Antibody Fv variants against a Nocardia MarR family regulator

The antibody Fv covered a surface of helices and adjoining loops on its target, a MarR family winged helix-turn-helix transcriptional regulator from Nocardia. Glutamine, serine and arginine side chains lined the helices, while the loops supplied a glutamate and several nonpolar residues. All structures and effects described here were computed by predicting and assessing the complex, and none was confirmed by experiment.

Target sequence: MPLTETQVKVLAALAGLLPTEALTVQQLSSRTGFAASTVRAILGSHSYDGFASGSRRRPVVWRITARGRSLLCAPGYRDFLPYQVTTTNGAKR

Starting design: VH: QVQLVQSGAEVKKPGASVKVSCKAFGYTSKFDMIHWVRQAPGQGLEWVGWILPDDGQTNYAQKFQGRVTMTRDTSISTAYMELSRLRSDDTAVYYCARLNDGDIDDDIWGQGTMVTVSS VL: DIQMTQSPSSVSASVGDRVTIACRASESISKDLNWYQQRPGKAPQLLIYAASNLESGVPSRFSGSGSGTDFTLTINSLQPEDFATYYCQQYDSPTYTFGGGTKLEIK

Predicted complex (target, then binder):
Amino acid sequence: MPLTETQVKVLAALAGLLPTEALTVQQLSSRTGFAASTVRAILGSHSYDGFASGSRRRPVVWRITARGRSLLCAPGYRDFLPYQVTTTNGAKR
Amino acid sequence: QVQLVQSGAEVKKPGASVKVSCKAFGYTSKFDMIHWVRQAPGQGLEWVGWILPDDGQTNYAQKFQGRVTMTRDTSISTAYMELSRLRSDDTAVYYCARLNDGDIDDDIWGQGTMVTVSS
Amino acid sequence: DIQMTQSPSSVSASVGDRVTIACRASESISKDLNWYQQRPGKAPQLLIYAASNLESGVPSRFSGSGSGTDFTLTINSLQPEDFATYYCQQYDSPTYTFGGGTKLEIK
Repeated sequence: MPLTETQVKVLAALAGLLPTEALTVQQLSSRTGFAASTVRAILGSHSYDGFASGSRRRPVVWRITARGRSLLCAPGYRDFLPYQVTTTNGAKR
Repeated sequence: QVQLVQSGAEVKKPGASVKVSCKAFGYTSKFDMIHWVRQAPGQGLEWVGWILPDDGQTNYAQKFQGRVTMTRDTSISTAYMELSRLRSDDTAVYYCARLNDGDIDDDIWGQGTMVTVSS
Repeated sequence: DIQMTQSPSSVSASVGDRVTIACRASESISKDLNWYQQRPGKAPQLLIYAASNLESGVPSRFSGSGSGTDFTLTINSLQPEDFATYYCQQYDSPTYTFGGGTKLEIK
């Protein structure tokens, strides 16, 4: 089943993070403008499908997986990929 | 163990502005939103807004939109709330806080800053 | 902004009583609701998060329930230290909201 636009937008927000970064549900809600309950439901679905992973300990923080990154590269989803700054020396966080 | 320490009490005239600071001590994440909550004497709690230290993004309660500005200086772990065009009904204790959002183990509140607006 | 309505605004009860405080949201907030206790002269303290989860260190006589728009806080076997004001607060919207509060007075 193809992902909805909302599901892709949440996953793409995680894809825009630096490799050492992760976000909580509330931080994702703030960045996407979606209600926290909506973000939580979407992340549960992505976790089940292996596209995102939540930490085991509180605070629960979310990261995209390699499988999730591969999904966003597929035709039909590439337009949701955020611009990423590739400078690695701490100039942008 | 995180602690939020706020600037001292302020007395202001109507029409003025006030800027309250909130300095974090201990470990914090730039993704931990800093909230501002006020309480007028004998009244309930009122959420003012939050700032995300990472990029400075803010969200304000509709009541304060246009009068409140929240900023931060990440180099000194400090958030600020500025309220302009003060009125006597802005007299309140102003708290900064890291509020539980279902994913954080603890709630952290500053000691509060009394702001008094009188003519 | 989501409106949060608490009832009653105050309640008087005896030690050992069971007290229930209601909170209603103007639109669904799922389970994204906190309950706070505020003792006179103190900053608020979190009791319950996600509608029903007790914060660490909170006595088991406190419980929360509800989902969607209707929520309750229950205190079983009221103790003298439970004299305080109680607030509900939603965090489902990016703009948070507190209820008006319920003052609990112990006879």

Numbering is sequential along each chain and follows no antibody scheme. Binder residues are labelled heavy or light.

The first design combined heavy Lys30Arg, Ile104Asp and Asp105Pro. The lysine, in CDR-H1, had formed a salt bridge with target Glu21. In CDR-H3, the isoleucine had grazed target Arg58 and Pro59, and the aspartate only Arg58. Predicted binding was essentially unchanged, and the starting design was kept. The arginine preserved the salt bridge, as its charge would suggest, while heavy Asp104 still brushed target Arg58 and heavy Pro105 made no lasting contact.

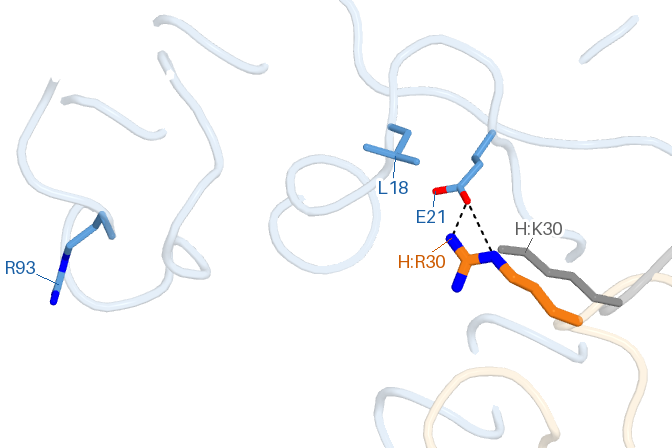
Heavy Lys30Arg near target Leu18, Glu21 and Arg93, with the old side chain gray, the new one orange and target residues blue. Dashes in these pictures mark polar contacts in a single prediction; the text goes by what most predictions agree on, which may be fewer bonds.

Heavy Gln57Asn and Asp103Phe were tried next. The glutamine, in CDR-H2, had hydrogen-bonded to target Ser30, and the CDR-H3 aspartate had lightly touched target Thr24, Val25, Arg58, Pro59 and Val60. Predicted binding was far weaker than for the start. The Fv could not be placed reliably, so neither mutation could be singled out.

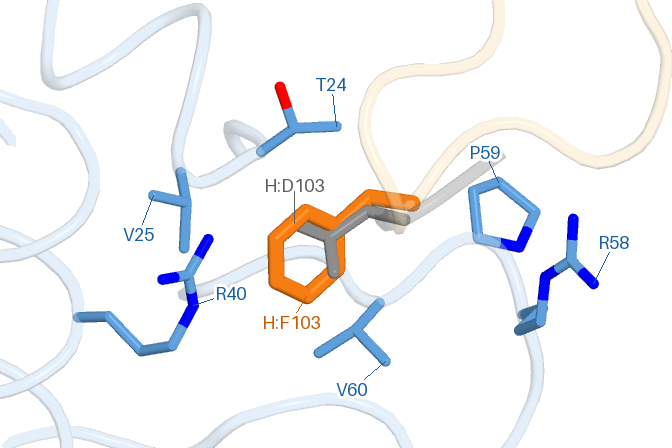
Heavy Asp103Phe among target Thr24, Val25, Arg58, Pro59 and Val60.

The third design carried heavy Phe31Leu with light Ser30Gly and Asp32Pro. The CDR-H1 phenylalanine had rested against target Glu21, Leu23 and Gln27. In CDR-L1, the serine had skimmed target Ser37 and the aspartate had formed a salt bridge with target Arg40. Together these mutations made predicted binding much weaker and left the pose uncertain. Loss of the aromatic ring, loss of the charge pair or a distorted CDR-L1 could each have contributed.

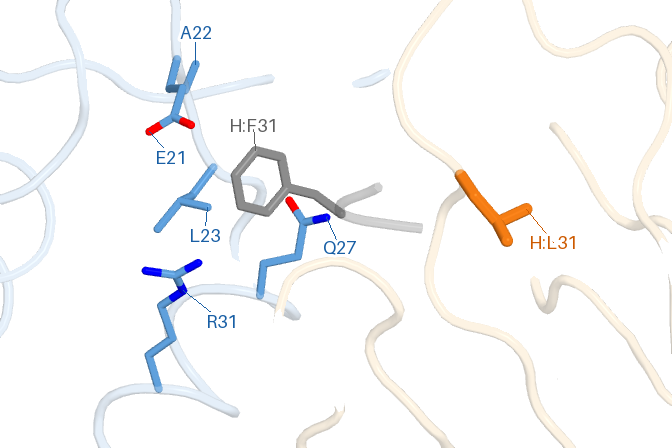
Heavy Phe31Leu, laid onto the earlier design's pose, beside target Glu21, Leu23, Gln27 and Arg31.

Heavy Asp103Trp was then made alone, replacing the aspartate that lay loosely against target Thr24, Val25 and Arg58 to Val60. Predicted binding was far weaker, with no dependable pose. Both designs with an aromatic residue here fared badly, suggesting that the site lacked room for a large ring or favored the carboxylate, despite its faint contacts.

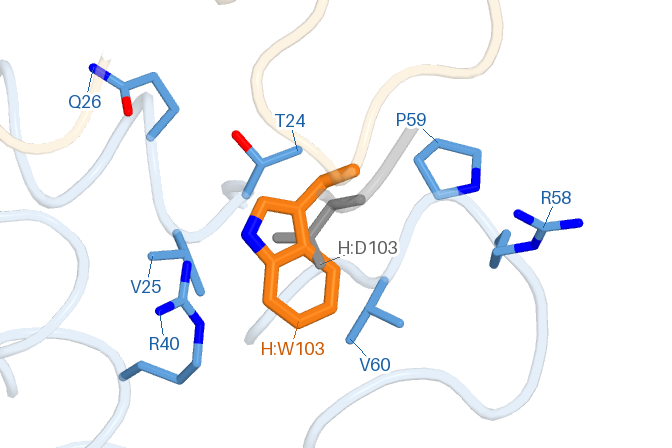
Heavy Asp103Trp with target Thr24 to Gln26, Arg40 and Arg58 to Val60.

The fifth design paired heavy Met33Pro in CDR-H1 with light Thr95Ser in CDR-L3. The methionine had only just reached target Gln26, and the threonine had made no persistent contact. Predicted binding was stronger, and this became the best design so far. The proline grazed target Ser30, and the serine had no steady partner. Elsewhere, heavy Asp32 gained a hydrogen bond to target Gln27, while heavy Asp103 settled against target Thr24 and hydrogen-bonded to the Gln26 backbone. The benefit may have been indirect, perhaps through proline restraining its loop, although the mutations were not separated.

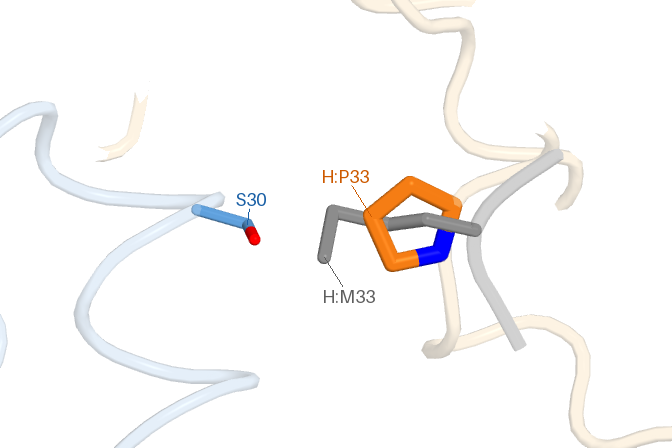
Heavy Met33Pro beside target Ser30, with the old binder laid onto the new pose.

To this background were added heavy Pro33Leu, heavy Ile104Gln and light Asp92Leu. The proline had been in slight contact with target Ser30, and the isoleucine with target Gln27. The CDR-L3 aspartate had hydrogen-bonded to the side chain and backbone of target Ser37, and through its own backbone to that of Ala36. Much weaker predicted binding followed, without a trustworthy pose. Leucine cannot make side-chain hydrogen bonds, which offered one explanation, but the heavy chain mutations may also have mattered.

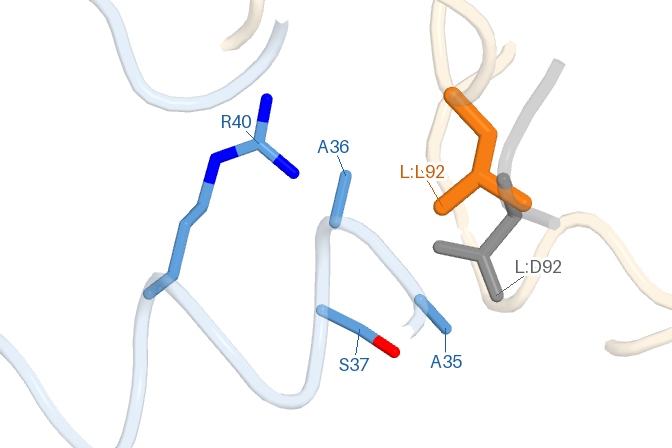
Light Asp92Leu facing target Ala35, Ala36, Ser37 and Arg40.

The seventh design joined heavy Asp54Ser to light Tyr91Leu and Asp92Thr. Heavy Asp54, in CDR-H2, had formed a salt bridge with target Arg31, light Tyr91 had lain against target Gln26, and light Asp92 had held target Ala36 and Ser37. Predicted binding was far weaker than for the best design so far, and the arrangement of the complex was unresolved. Removing acidic side chains from opposite an arginine-bearing surface was a plausible cost, as was removing the ring.

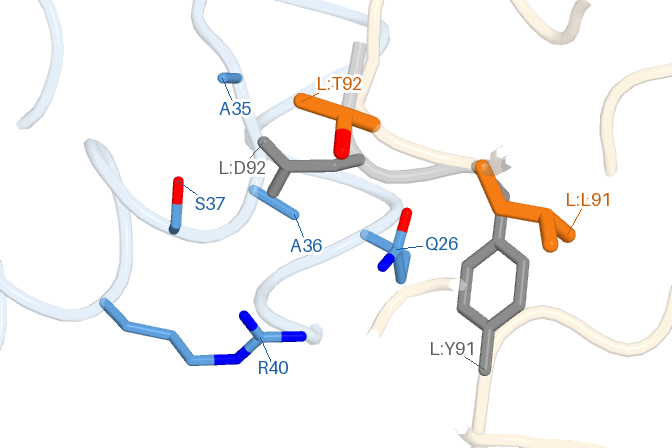
Light Asp92Thr and Tyr91Leu, laid onto the earlier design's pose, near target Gln26, Ala36, Ser37 and Arg40.

Light Tyr91Leu was next examined by itself, replacing the CDR-L3 ring that met target Gln26. Predicted binding was weaker. The leucine only brushed target Gln26 and Ala36. Hydrogen bonds from heavy Gly102 to target Arg58 and from heavy Asp103 to target Gln26 disappeared, as did packing between light Pro94 and target Phe34. The broad ring therefore seemed to help seat both CDR3 loops. The larger drop in the preceding design probably also involved one or both aspartate replacements.

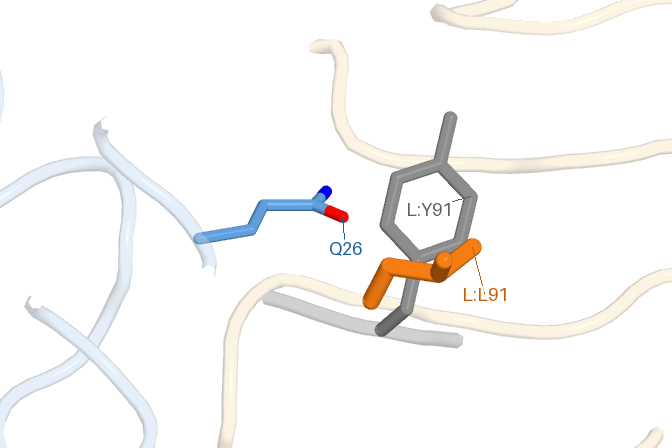
Light Tyr91Leu next to target Gln26.

In the ninth design, heavy Asp32His accompanied light Asp92Tyr. The heavy chain aspartate had hydrogen-bonded to target Gln27, and the light chain one to target Ala36 and Ser37. The pair gave far weaker predicted binding, and no new contacts could be assigned. Target Ala36 and Ser37 lay at the start of a helix, where exposed backbone amides generally suit a small acidic partner. Tyrosine may have fitted poorly there, though the histidine's share was unknown.

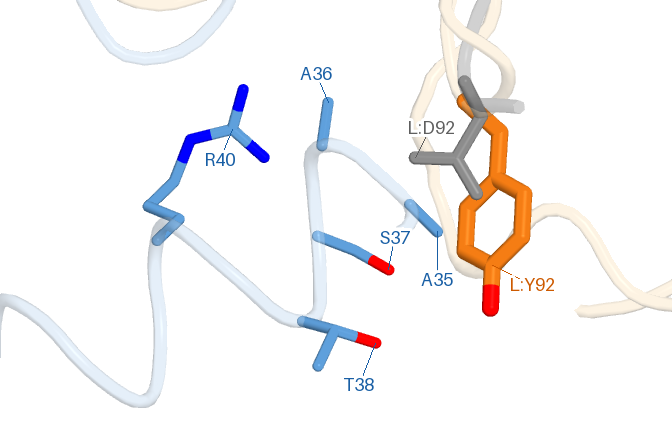
Light Asp92Tyr alongside target Ala35 to Thr38 and Arg40.

Heavy Pro33Ala, heavy Ile104Asp and light Ser95Pro were then combined. The proline and isoleucine had made glancing contact with target Ser30 and Gln27, respectively, and the serine had made none that lasted. Predicted binding became much weaker, and no reliable pose emerged. Those sparse contacts did not explain the result, although removing one proline and introducing another could have reshaped the loops.

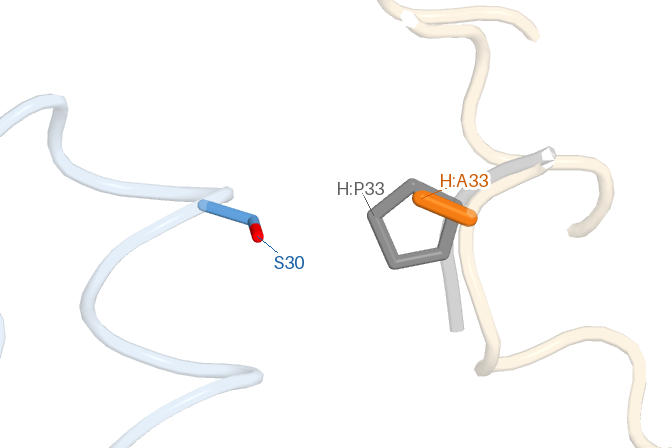
Heavy Pro33Ala, laid onto the earlier design's pose, near target Ser30.

The eleventh design contained heavy Lys30Gln, heavy Ile104Arg and light Asp92Val. The lysine had paired with target Glu21, the isoleucine had skimmed target Gln27, and the aspartate had hydrogen-bonded to target Ala36 and Ser37. Binding was predicted to be far weaker, with the placement of the Fv in doubt. Glutamine cannot form the salt bridge and valine has no polar side chain, but neither loss could be distinguished from the effect of the added arginine.

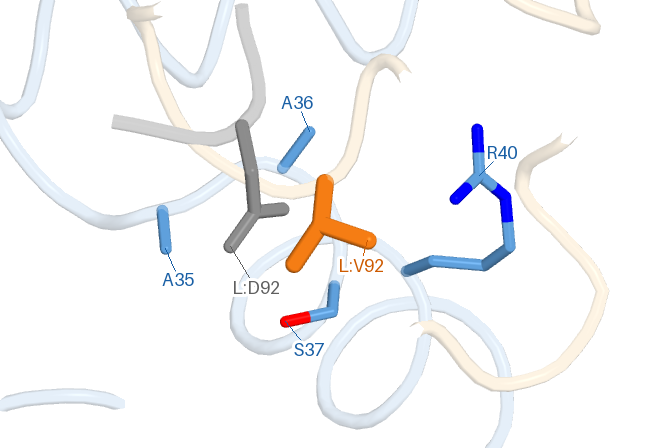
Light Asp92Val opposite target Ala35, Ala36, Ser37 and Arg40.

Light Pro94Asn altered only the CDR-L3 proline that had nestled against target Gly33 and Phe34. It made predicted binding far weaker and left the pose undefined. A rigid, nonpolar ring probably suited this target loop better than a flexible amide, and it may also have positioned nearby light Asp92.

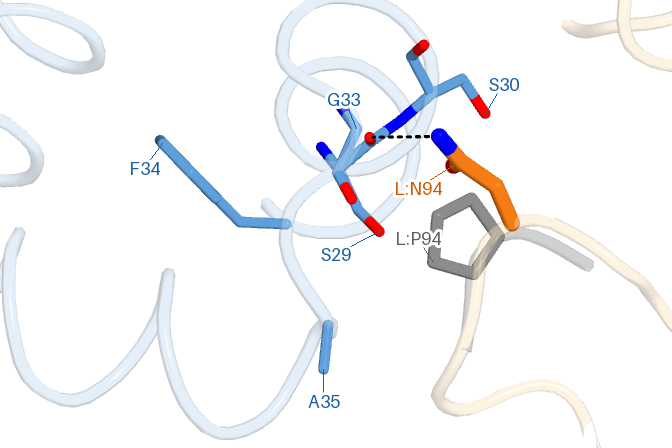
Light Pro94Asn by target Ser29, Ser30, Gly33, Phe34 and Ala35.

Another single mutation, heavy Phe31Ser, replaced the ring that had covered target Glu21, Leu23 and Gln27. The result was much weaker predicted binding and no credible pose. Serine was presumably too small and polar to bury the target leucine and the aliphatic parts of its neighbors. The earlier design containing heavy Leu31 was also consistent with a preference for the ring.

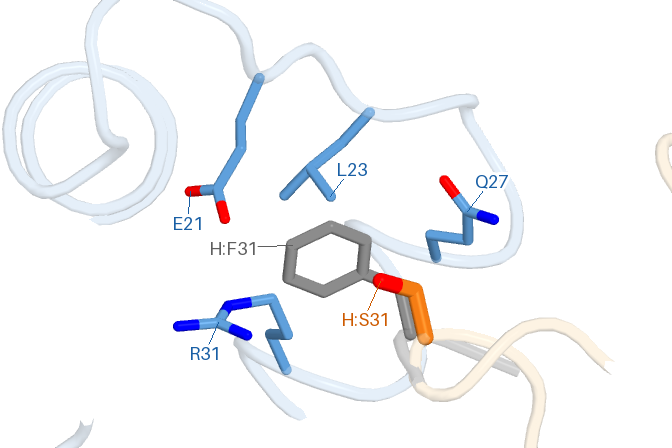
Heavy Phe31Ser, laid onto the earlier design's pose, with target Glu21, Leu23, Gln27 and Arg31.

The fourteenth design introduced heavy Leu52Gln, Gln57His and Asp101His. In CDR-H2, the leucine had pressed against target Ser30 and the glutamine had hydrogen-bonded to that residue's backbone. The CDR-H3 aspartate had met target Gln26 through packing and a hydrogen bond from its own backbone. Predicted binding was stronger, making this the best design so far. The new side chains touched only lightly: heavy Gln52 reached target Gln27, Ser30 and Arg31, heavy His57 reached target Ser30, and heavy His101 reached target Gln26. Light Tyr96 gained a hydrogen bond to target Gln26, while heavy Asp103 lost its hold on target Thr24 and Gln26. These contacts did not readily account for the gain.

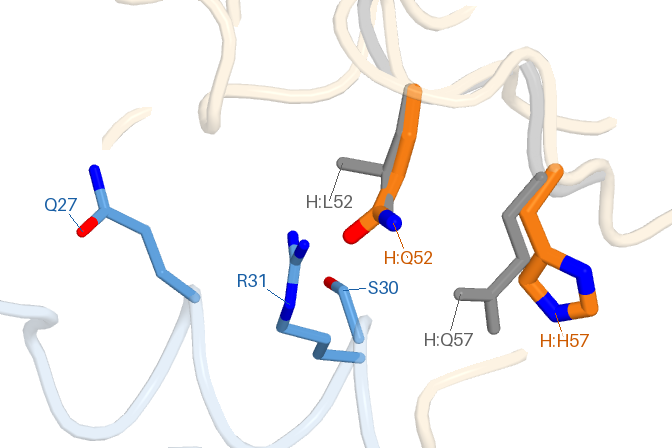
Heavy Leu52Gln and Gln57His near target Gln27, Ser30 and Arg31.

With both histidines retained, heavy Gln52Leu reverted the glutamine that had grazed target Gln27, Ser30 and Arg31. Predicted binding grew stronger, and the mutation was kept. The leucine again sat against target Ser30, and heavy Asp32 gained packing with target Gln27. A nonpolar side chain apparently fitted this part of the helix more closely, implying that the previous gain came from one or both histidines.

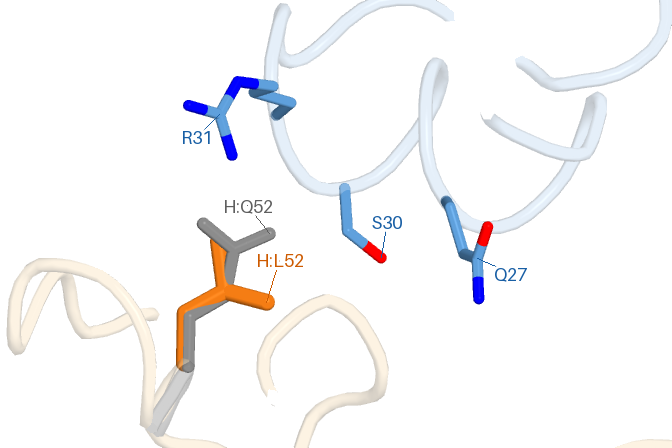
Heavy Gln52Leu beside target Gln27, Ser30 and Arg31.

This last design was the best overall, with far stronger predicted binding than the start and a confidently modelled interface. It carried heavy Met33Pro, Gln57His and Asp101His, together with light Thr95Ser.

Final design: VH: QVQLVQSGAEVKKPGASVKVSCKAFGYTSKFDPIHWVRQAPGQGLEWVGWILPDDGHTNYAQKFQGRVTMTRDTSISTAYMELSRLRSDDTAVYYCARLNHGDIDDDIWGQGTMVTVSS VL: DIQMTQSPSSVSASVGDRVTIACRASESISKDLNWYQQRPGKAPQLLIYAASNLESGVPSRFSGSGSGTDFTLTINSLQPEDFATYYCQQYDSPSYTFGGGTKLEIK

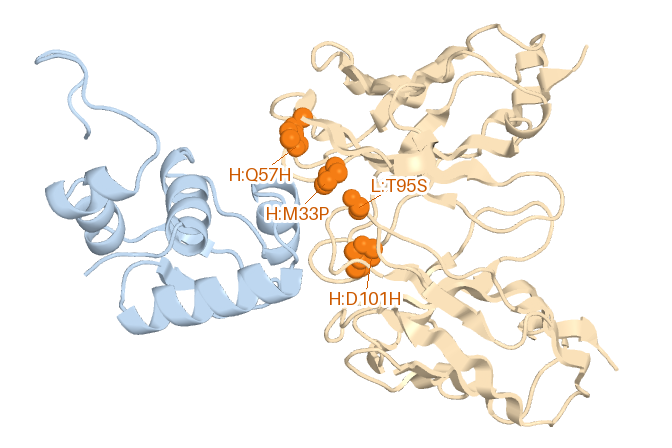
The whole final complex, with the target pale blue, the binder pale orange and side chains that differ from the start as orange spheres.

The predictions favored aromatic rings at heavy 31, over target Leu23 and its neighbors, and at light 91, against target Gln26. They also favored proline at light 94 against target Gly33 and Phe34, and leucine over glutamine at heavy 52, which joined heavy Pro33 and Trp50 around target Ser30. Single mutations supported these four preferences. Heavy Pro33 with light Ser95, and heavy His57 with His101, were favored only as pairs.

Around this packing, the favored designs kept a positive charge at heavy 30 for target Glu21, and aspartates at heavy 54 and light 32 for target Arg31 and Arg40. Aspartates at heavy 32 and light 92 supplied hydrogen bonds to target Gln27 and Ser37, respectively. These polar positions were changed only in combination, although every design lacking light Asp92 had far weaker predicted binding. The predictions argued against stripping these polar partners, trading the interface rings for smaller or more flexible side chains, and placing a bulky aromatic residue at heavy 103.